# Nanobody mutations against phosphoribosyl-AMP cyclohydrolase

Target, a bacterial phosphoribosyl-AMP cyclohydrolase: MIKIDWKKQGGLLPAIAQDVETKEVLMLAYVNKDALRLSFETGYAHYYSRSRDQLWKKGETSGHLQKIVSVFLDCDGDTILYLVNQTGAACHTGERTCFFTRLEDVGESDT

Starting nanobody, numbered sequentially along the chain: QVQLQESGGGLVQAGGSLRLSCAASGNIRSREYMGWYRQAPGKEREFVAAIMLGGLTFYADSVKGRFTISRDNAKNTVYLQMNSLKPEDTAVYYCASAFPSYWGQGTQVTVSS

The predicted pose of the binder on its target:
Amino acid sequence: MIKIDWKKQGGLLPAIAQDVETKEVLMLAYVNKDALRLSFETGYAHYYSRSRDQLWKKGETSGHLQKIVSVFLDCDGDTILYLVNQTGAACHTGERTCFFTRLEDVGESDT
Amino acid sequence: QVQLQESGGGLVQAGGSLRLSCAASGNIRSREYMGWYRQAPGKEREFVAAIMLGGLTFYADSVKGRFTISRDNAKNTVYLQMNSLKPEDTAVYYCASAFPSYWGQGTQVTVSS
């Protein structure tokens, strides 16, 4: 029986948000147990920010909420998938997804 | 609509135990997440424990190891076993469903020192 593996650093799991209709991968962030509980309690995706040491509800300020349709655990029990109805842009840049830069286009080698 | 009824509260000595029950009826989807919350006088309501339909559980740090949440889906009932009770556990305990939120009327738990 697969169980949630809370052994990750700080009790955090990566959480992927995927658009239920378009199937686009919208973003990756992290959850602790409290964020996951709030996601179930409210029906909207919540995450945990280590840099700010706080929970956050995605889209609370912008209105670009992620309404949860389903929540999945991966086969190793260490990654969460939020299948969501995404209102507006998932990325703070205004892009629909946070994955809009191809890595081969990234310049830089400091040598 | 969901209807929730708590029972099992009372007066108990510190170190003692109580078992709370929450009988639920109505919309089954609203009962996928069932939680216990508590409110002490002069304080805001706080999360205690929650359980998903499939048995996944969540606990506030202050009750981990002392409280156990469980459910009997055939009886539509959620339980909170409270062991090693402390005076700071004194509060009105509420059962709640989520999404939308429905709340019971609460049951008083008083832990004497």

All structures and binding effects were computed rather than measured.

## M52W

With M52W, binding was likely to be far poorer. The binder's Met52, in CDR2, had rested against Phe40 on a target helix. The variant had no reliable docked pose, perhaps because a rigid indole could not fit where a flexible chain had. The starting design remained the template for the next step.

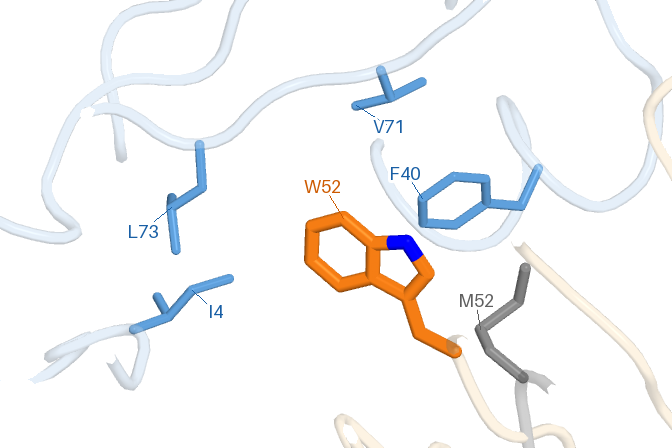
M52W beside target Ile4, Phe40, Val71 and Leu73, with the old side chain gray, the new one orange and target residues blue. Only one of the repeated predictions is pictured each time, with dashes for its possible hydrogen bonds; only those that persist from model to model count as bonds in the text.

## P100G

Predicted affinity for P100G fell sharply. The binder's Pro100, in CDR3, had no steady contact with the target, so contacts did not explain why the variant's placement became uncertain. Proline restricts the backbone and may have steadied the loop.

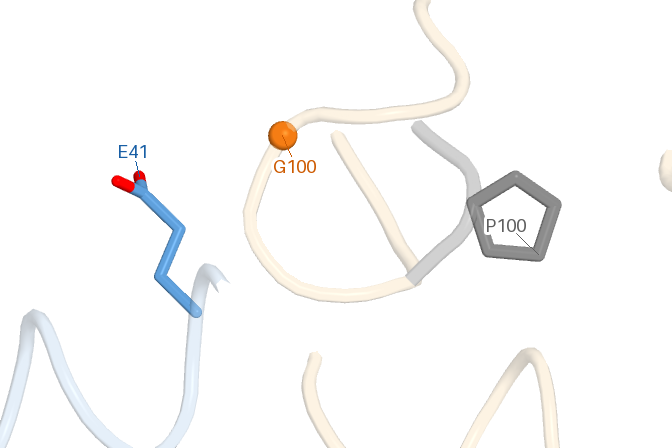
P100G laid onto the template's pose, near target Glu41.

## F58M

The F58M variant looked like a much worse binder than the template in the predictions. The CDR2 residue Phe58 had lain across target Leu36, Arg37 and Phe40. Methionine gave no dependable pose, suggesting that this helix face needed a broad ring as well as hydrophobicity.

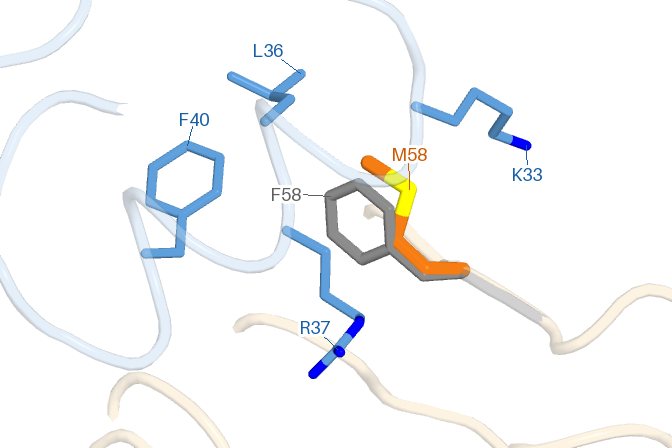
F58M overlaid on the template's pose, with target Lys33, Leu36, Arg37 and Phe40.

## E32M + F58W

As for E32M + F58W, the binder ended up with better predicted binding, and it became the template. Position 32, in CDR1, had no steady target contact with either side chain. Trp58 kept the packing on target Leu36 and Arg37, traded Phe40 for Lys33, and hydrogen-bonded to the Lys33 backbone, which phenylalanine's ring cannot do.

Elsewhere in the binder, the Thr57 backbone gained a hydrogen bond to target Lys33, framework Tyr37 began packing on target Glu41, and Leu56 left target Ile4. The contacts pointed toward Trp58, but this step could not separate the mutations.

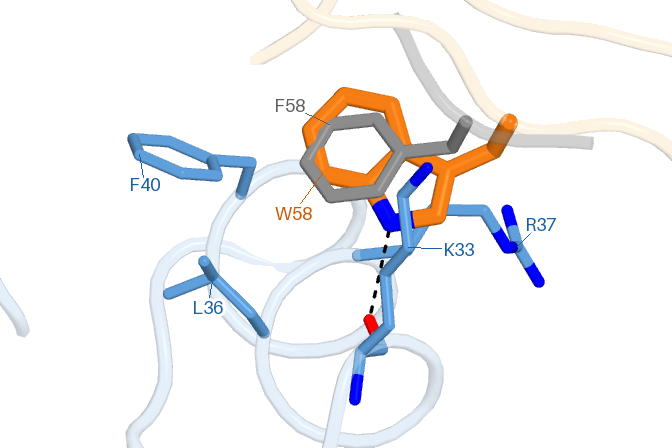
F58W beside target Lys33, Leu36, Arg37 and Phe40.

## Y33S + F99Y

Y33S + F99Y probably impaired binding severely. The binder's Tyr33, in CDR1, had hydrogen-bonded to target Arg37 and packed against Arg37, Phe40 and Glu41. Its Phe99, in CDR3, had touched target Phe40, Gly43 and Ile68. The variant could not be placed reliably, and either the lost ring at 33 or the added hydroxyl at 99 could have been responsible.

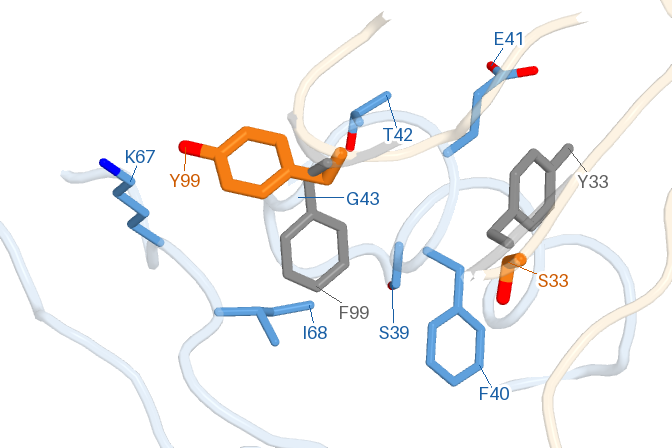
Y33S + F99Y laid onto the template's pose, with target residues including Phe40, Glu41, Gly43 and Ile68.

## Y33F

If Y33F was made, binding was expected to be poorer. Phe33 still packed on target Phe40 and Glu41 but lost both the hydrogen bond and the packing with Arg37. Since only the hydroxyl had been removed, that group appeared to secure the contact with the arginine.

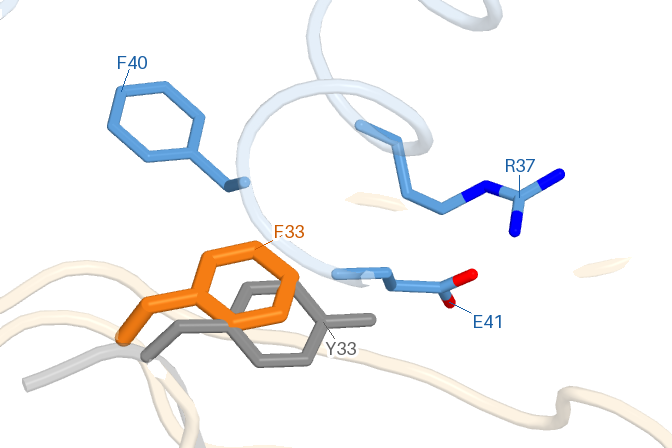
Y33F beside target Arg37, Phe40 and Glu41.

## Y33V

Y33V was flagged for a large drop in predicted affinity and yielded no trustworthy pose. Short, branched valine presumably could not span target Arg37, Phe40 and Glu41 as tyrosine had, and it offered no side-chain hydrogen bond.

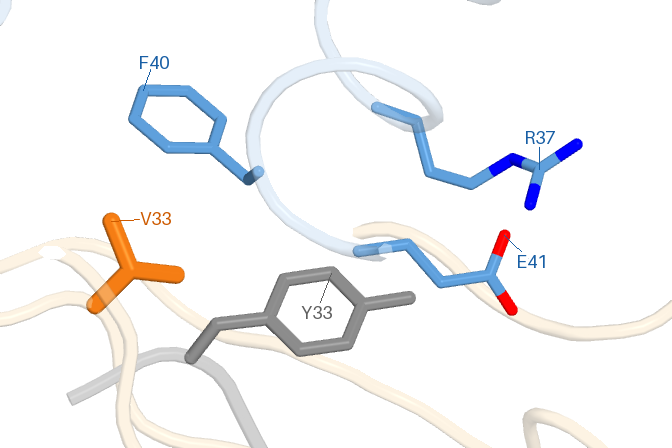
Y33V with target Arg37, Phe40 and Glu41.

## W58V

The modelled W58V variant looked like a far weaker binder than the template, and its docking was uncertain. Valine had neither the indole NH that could bond to the target's Lys33 backbone nor the surface to cover Lys33, Leu36 and Arg37. As with methionine, the missing ring was a plausible cause.

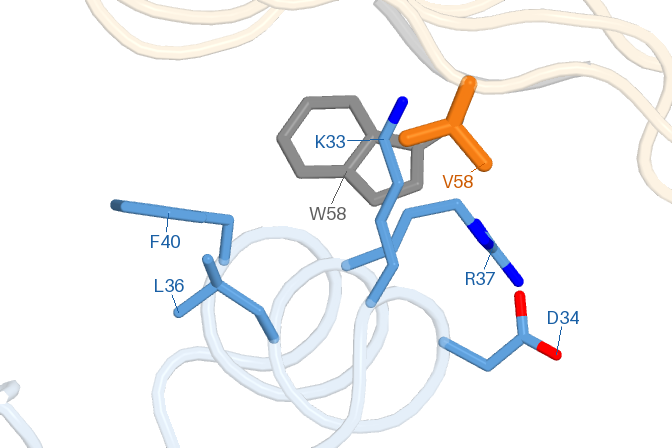
W58V overlaid on the template's pose, with target Lys33, Asp34, Leu36, Arg37 and Phe40.

## Y33R

As for Y33R, predicted binding ended up much worse, with no convincing pose. Arginine might have paired with target Glu41, but it would also have put positive charge beside target Arg37 and removed the ring that lay against Phe40.

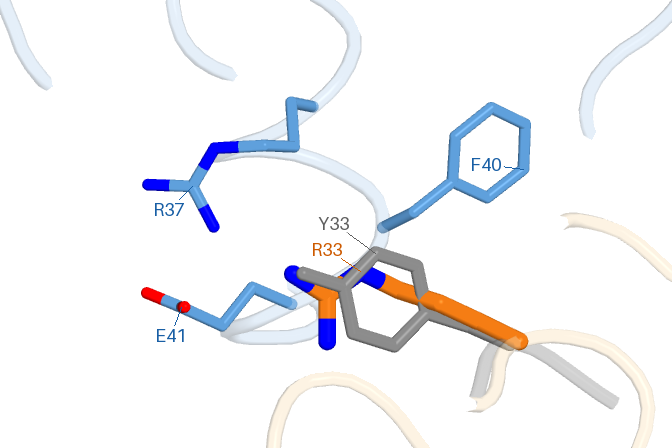
Y33R laid onto the template's pose, with target Arg37, Phe40 and Glu41.

## Y33W

Y33W probably weakened binding greatly, and no reliable complex emerged. Aromatic character alone was apparently insufficient here: the indole was bulkier than tyrosine's ring and lacked the hydroxyl that had engaged target Arg37.

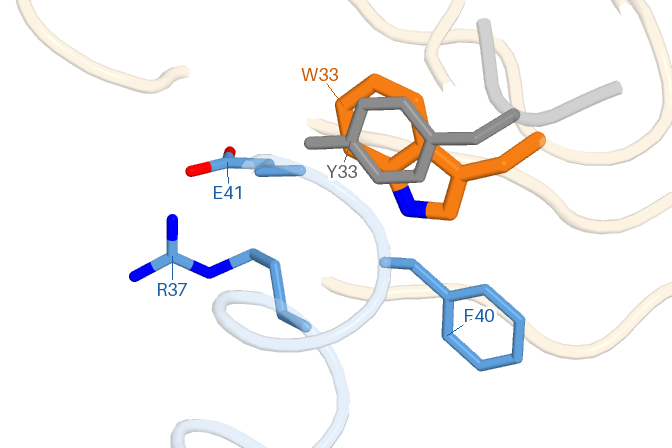
Y33W beside target Arg37, Phe40 and Glu41.

## Y33L

With Y33L, binding was likely to be much poorer. The variant found no settled position on the target. Leucine offered hydrophobic bulk, but seemingly could not replace tyrosine's flat face against target Phe40 and Glu41 or its bond to Arg37.

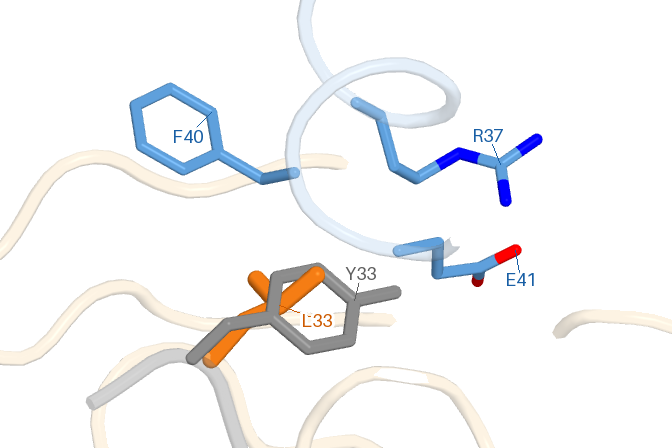
Y33L with target Arg37, Phe40 and Glu41.

## T57S + A98L

Predicted affinity went steeply down for T57S + A98L, and the pose was unreliable. The binder's Thr57 had bonded to target Lys33 through its backbone, which serine could in principle also do. Ala98, in CDR3, had sat against target Glu41, where leucine may have been too large. Neither mutation was tested alone.

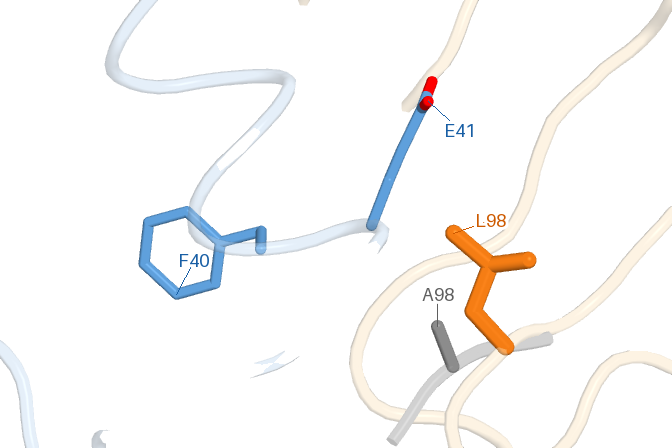
A98L beside target Phe40 and Glu41.

## M52L

The M52L variant looked like a better binder in the predictions and replaced the template. Leu52 packed on target Phe40 just as methionine had. The binder's Phe99 picked up target Thr42, while its Tyr37 stopped packing on Glu41. These shifts did not clearly explain the gain, though compact leucine may have fitted Phe40 more snugly than flexible methionine or bulky tryptophan.

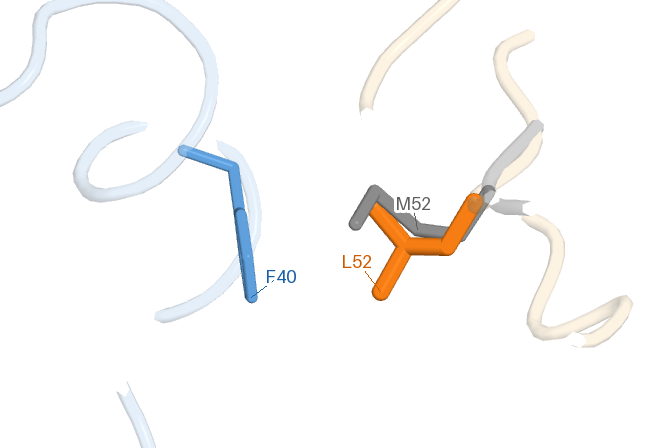
M52L beside target Phe40.

## Y33W + A98P

As for Y33W + A98P, the binder ended up with far worse predicted binding. Trp33 touched only target Phe40, giving up tyrosine's contacts with Arg37 and Glu41. Pro98 packed on Glu41 as alanine had, and the binder's Tyr37 regained its packing there. Y33W had already fared badly alone, making it the likelier cause, but proline's own effect stayed unknown.

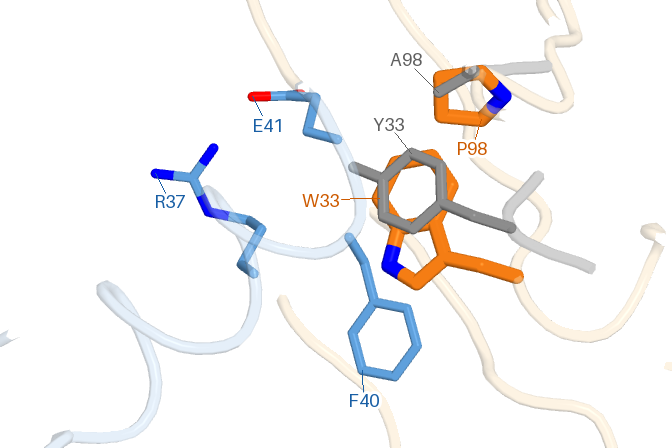
Y33W + A98P with target Arg37, Phe40 and Glu41.

## W58F

W58F probably impaired binding. The restored Phe58 packed on target Lys33 and Arg37 but lost Leu36 and the bond to the Lys33 backbone, while the binder's Phe99 slipped off target Thr42. Because Met32 stayed in place, this step isolated position 58 and supported a real contribution from the indole to the modelled interface.

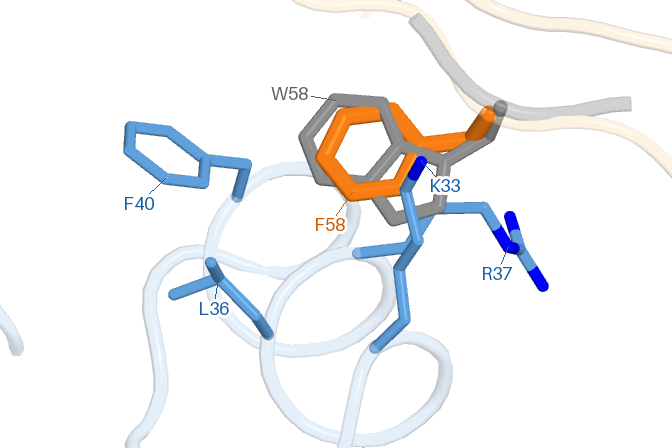
W58F beside target Lys33, Leu36, Arg37 and Phe40.

## G54D + L56K

If G54D + L56K was made, binding was expected to be far poorer. In CDR2, Gly54 had no steady target contact and Leu56 only grazed target Leu36, so lost contacts hardly explained the absence of a credible pose. The loop may have needed glycine's backbone freedom, or lysine may have been unwelcome near target Leu36 and Lys33.

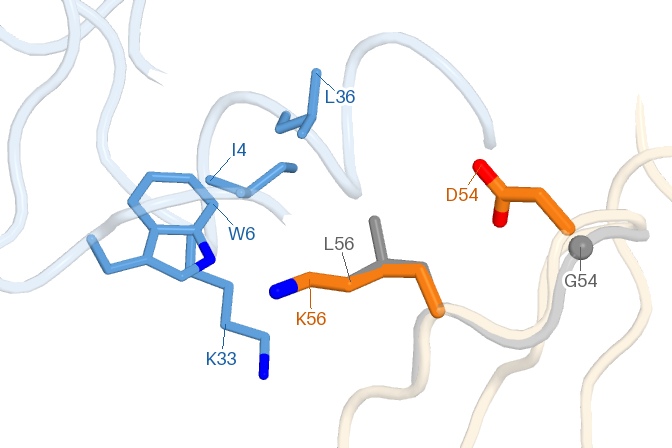
G54D + L56K overlaid on the template's pose, with target Ile4, Trp6, Lys33 and Leu36.

## F99M

Predicted affinity rose with F99M, which became the template. The binder's Phe99 had been lying against target Thr42, Gly43 and Lys67. Met99 kept Gly43 and exchanged the others for Phe40, and the binder's Tyr37 again packed on Glu41. A flexible hydrophobic chain may have followed the surface where the helix gives way to a loop better than a rigid ring did.

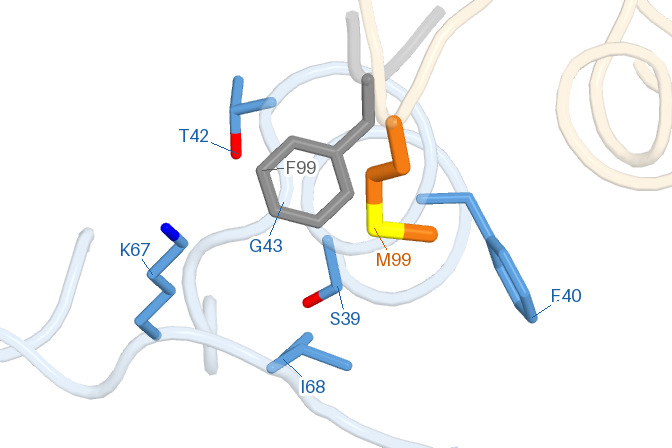
F99M with target residues including Phe40, Thr42, Gly43 and Lys67.

## P100G

On this template, the modelled P100G variant looked like a worse binder. Position 100 still made no steady contact, but its neighbors shifted: Ala98 left target Glu41, and Met99 lost its packing on Phe40 and Gly43. The binder gained a backbone-to-backbone hydrogen bond from Met99 to Glu41, a bond from Tyr37 to Arg37, and packing of Met32 on Phe40. These evidently did not compensate, consistent with proline holding CDR3 in shape.

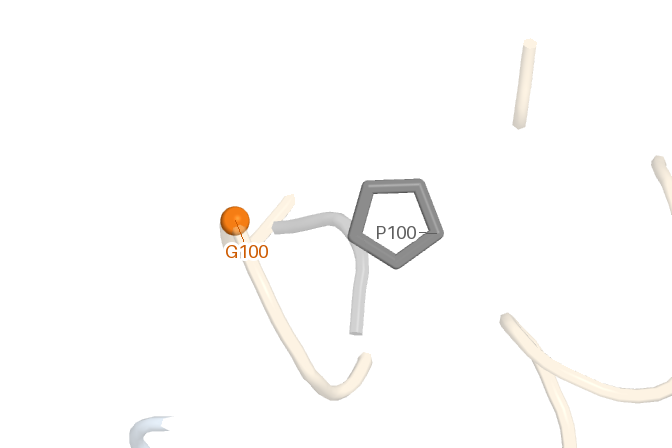
P100G, with no target residue close enough to be drawn.

## A98G

As for A98G, predicted binding ended up about as good as before, and the template was kept. Gly98 only brushed target Phe40 and Glu41, where alanine had packed on Glu41. The binder's Met99 gained a bond between its backbone and that of target Phe40, plus packing on Ile68, and its Tyr37 bonded to target Arg37. These gains may have offset the missing methyl group.

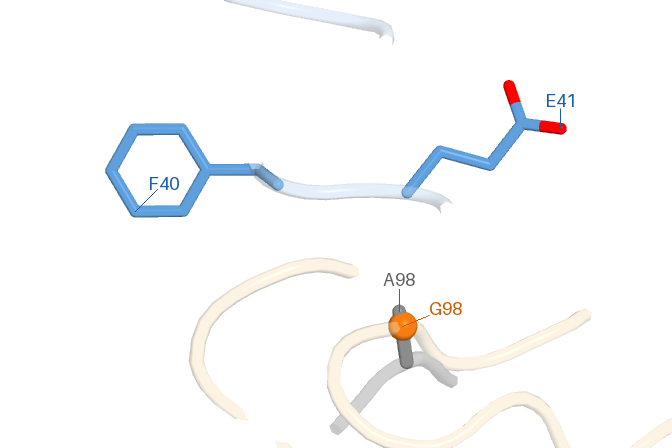
A98G beside target Phe40 and Glu41.

## E32M + M52L + F58W + F99M

The best design carried these mutations and was predicted to bind far better than the start, with a confidently modelled interface.

Final nanobody: QVQLQESGGGLVQAGGSLRLSCAASGNIRSRMYMGWYRQAPGKEREFVAAILLGGLTWYADSVKGRFTISRDNAKNTVYLQMNSLKPEDTAVYYCASAMPSYWGQGTQVTVSS

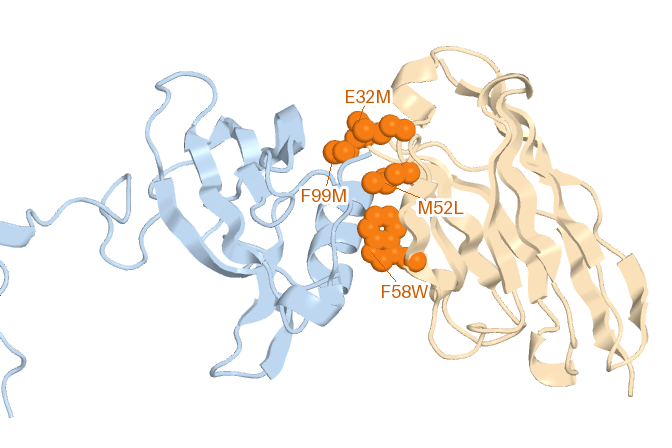
The final complex, with the target pale blue, the binder pale orange and side chains that differ from the start as orange spheres.

The predictions favored a binder that covered the target helix from Lys33 to Glu41 and reached the loop at Gly43. At binder position 33 they preferred tyrosine to every replacement tried, with its ring against Phe40 and Glu41 and its hydroxyl toward Arg37. At 58 they favored tryptophan, covering Lys33, Leu36 and Arg37 and bonding to the Lys33 backbone. Around target Phe40, medium-sized nonaromatic hydrophobes did best: leucine at 52 and methionine at 99.

Binder Tyr37 on target Glu41, Phe47 on Arg37 and the Thr57 backbone on Lys33 completed the modelled interface. Alanine or glycine suited position 98, and Pro100 was favored despite having no steady contact. Met32 was carried along without evidence of its own benefit.

The predictions argued against replacing Tyr33, losing the ring at 58, and placing tryptophan at 52 or glycine at 100. Larger residues at 98 and charges at 54 and 56 also fared badly, though they were tried only in combinations.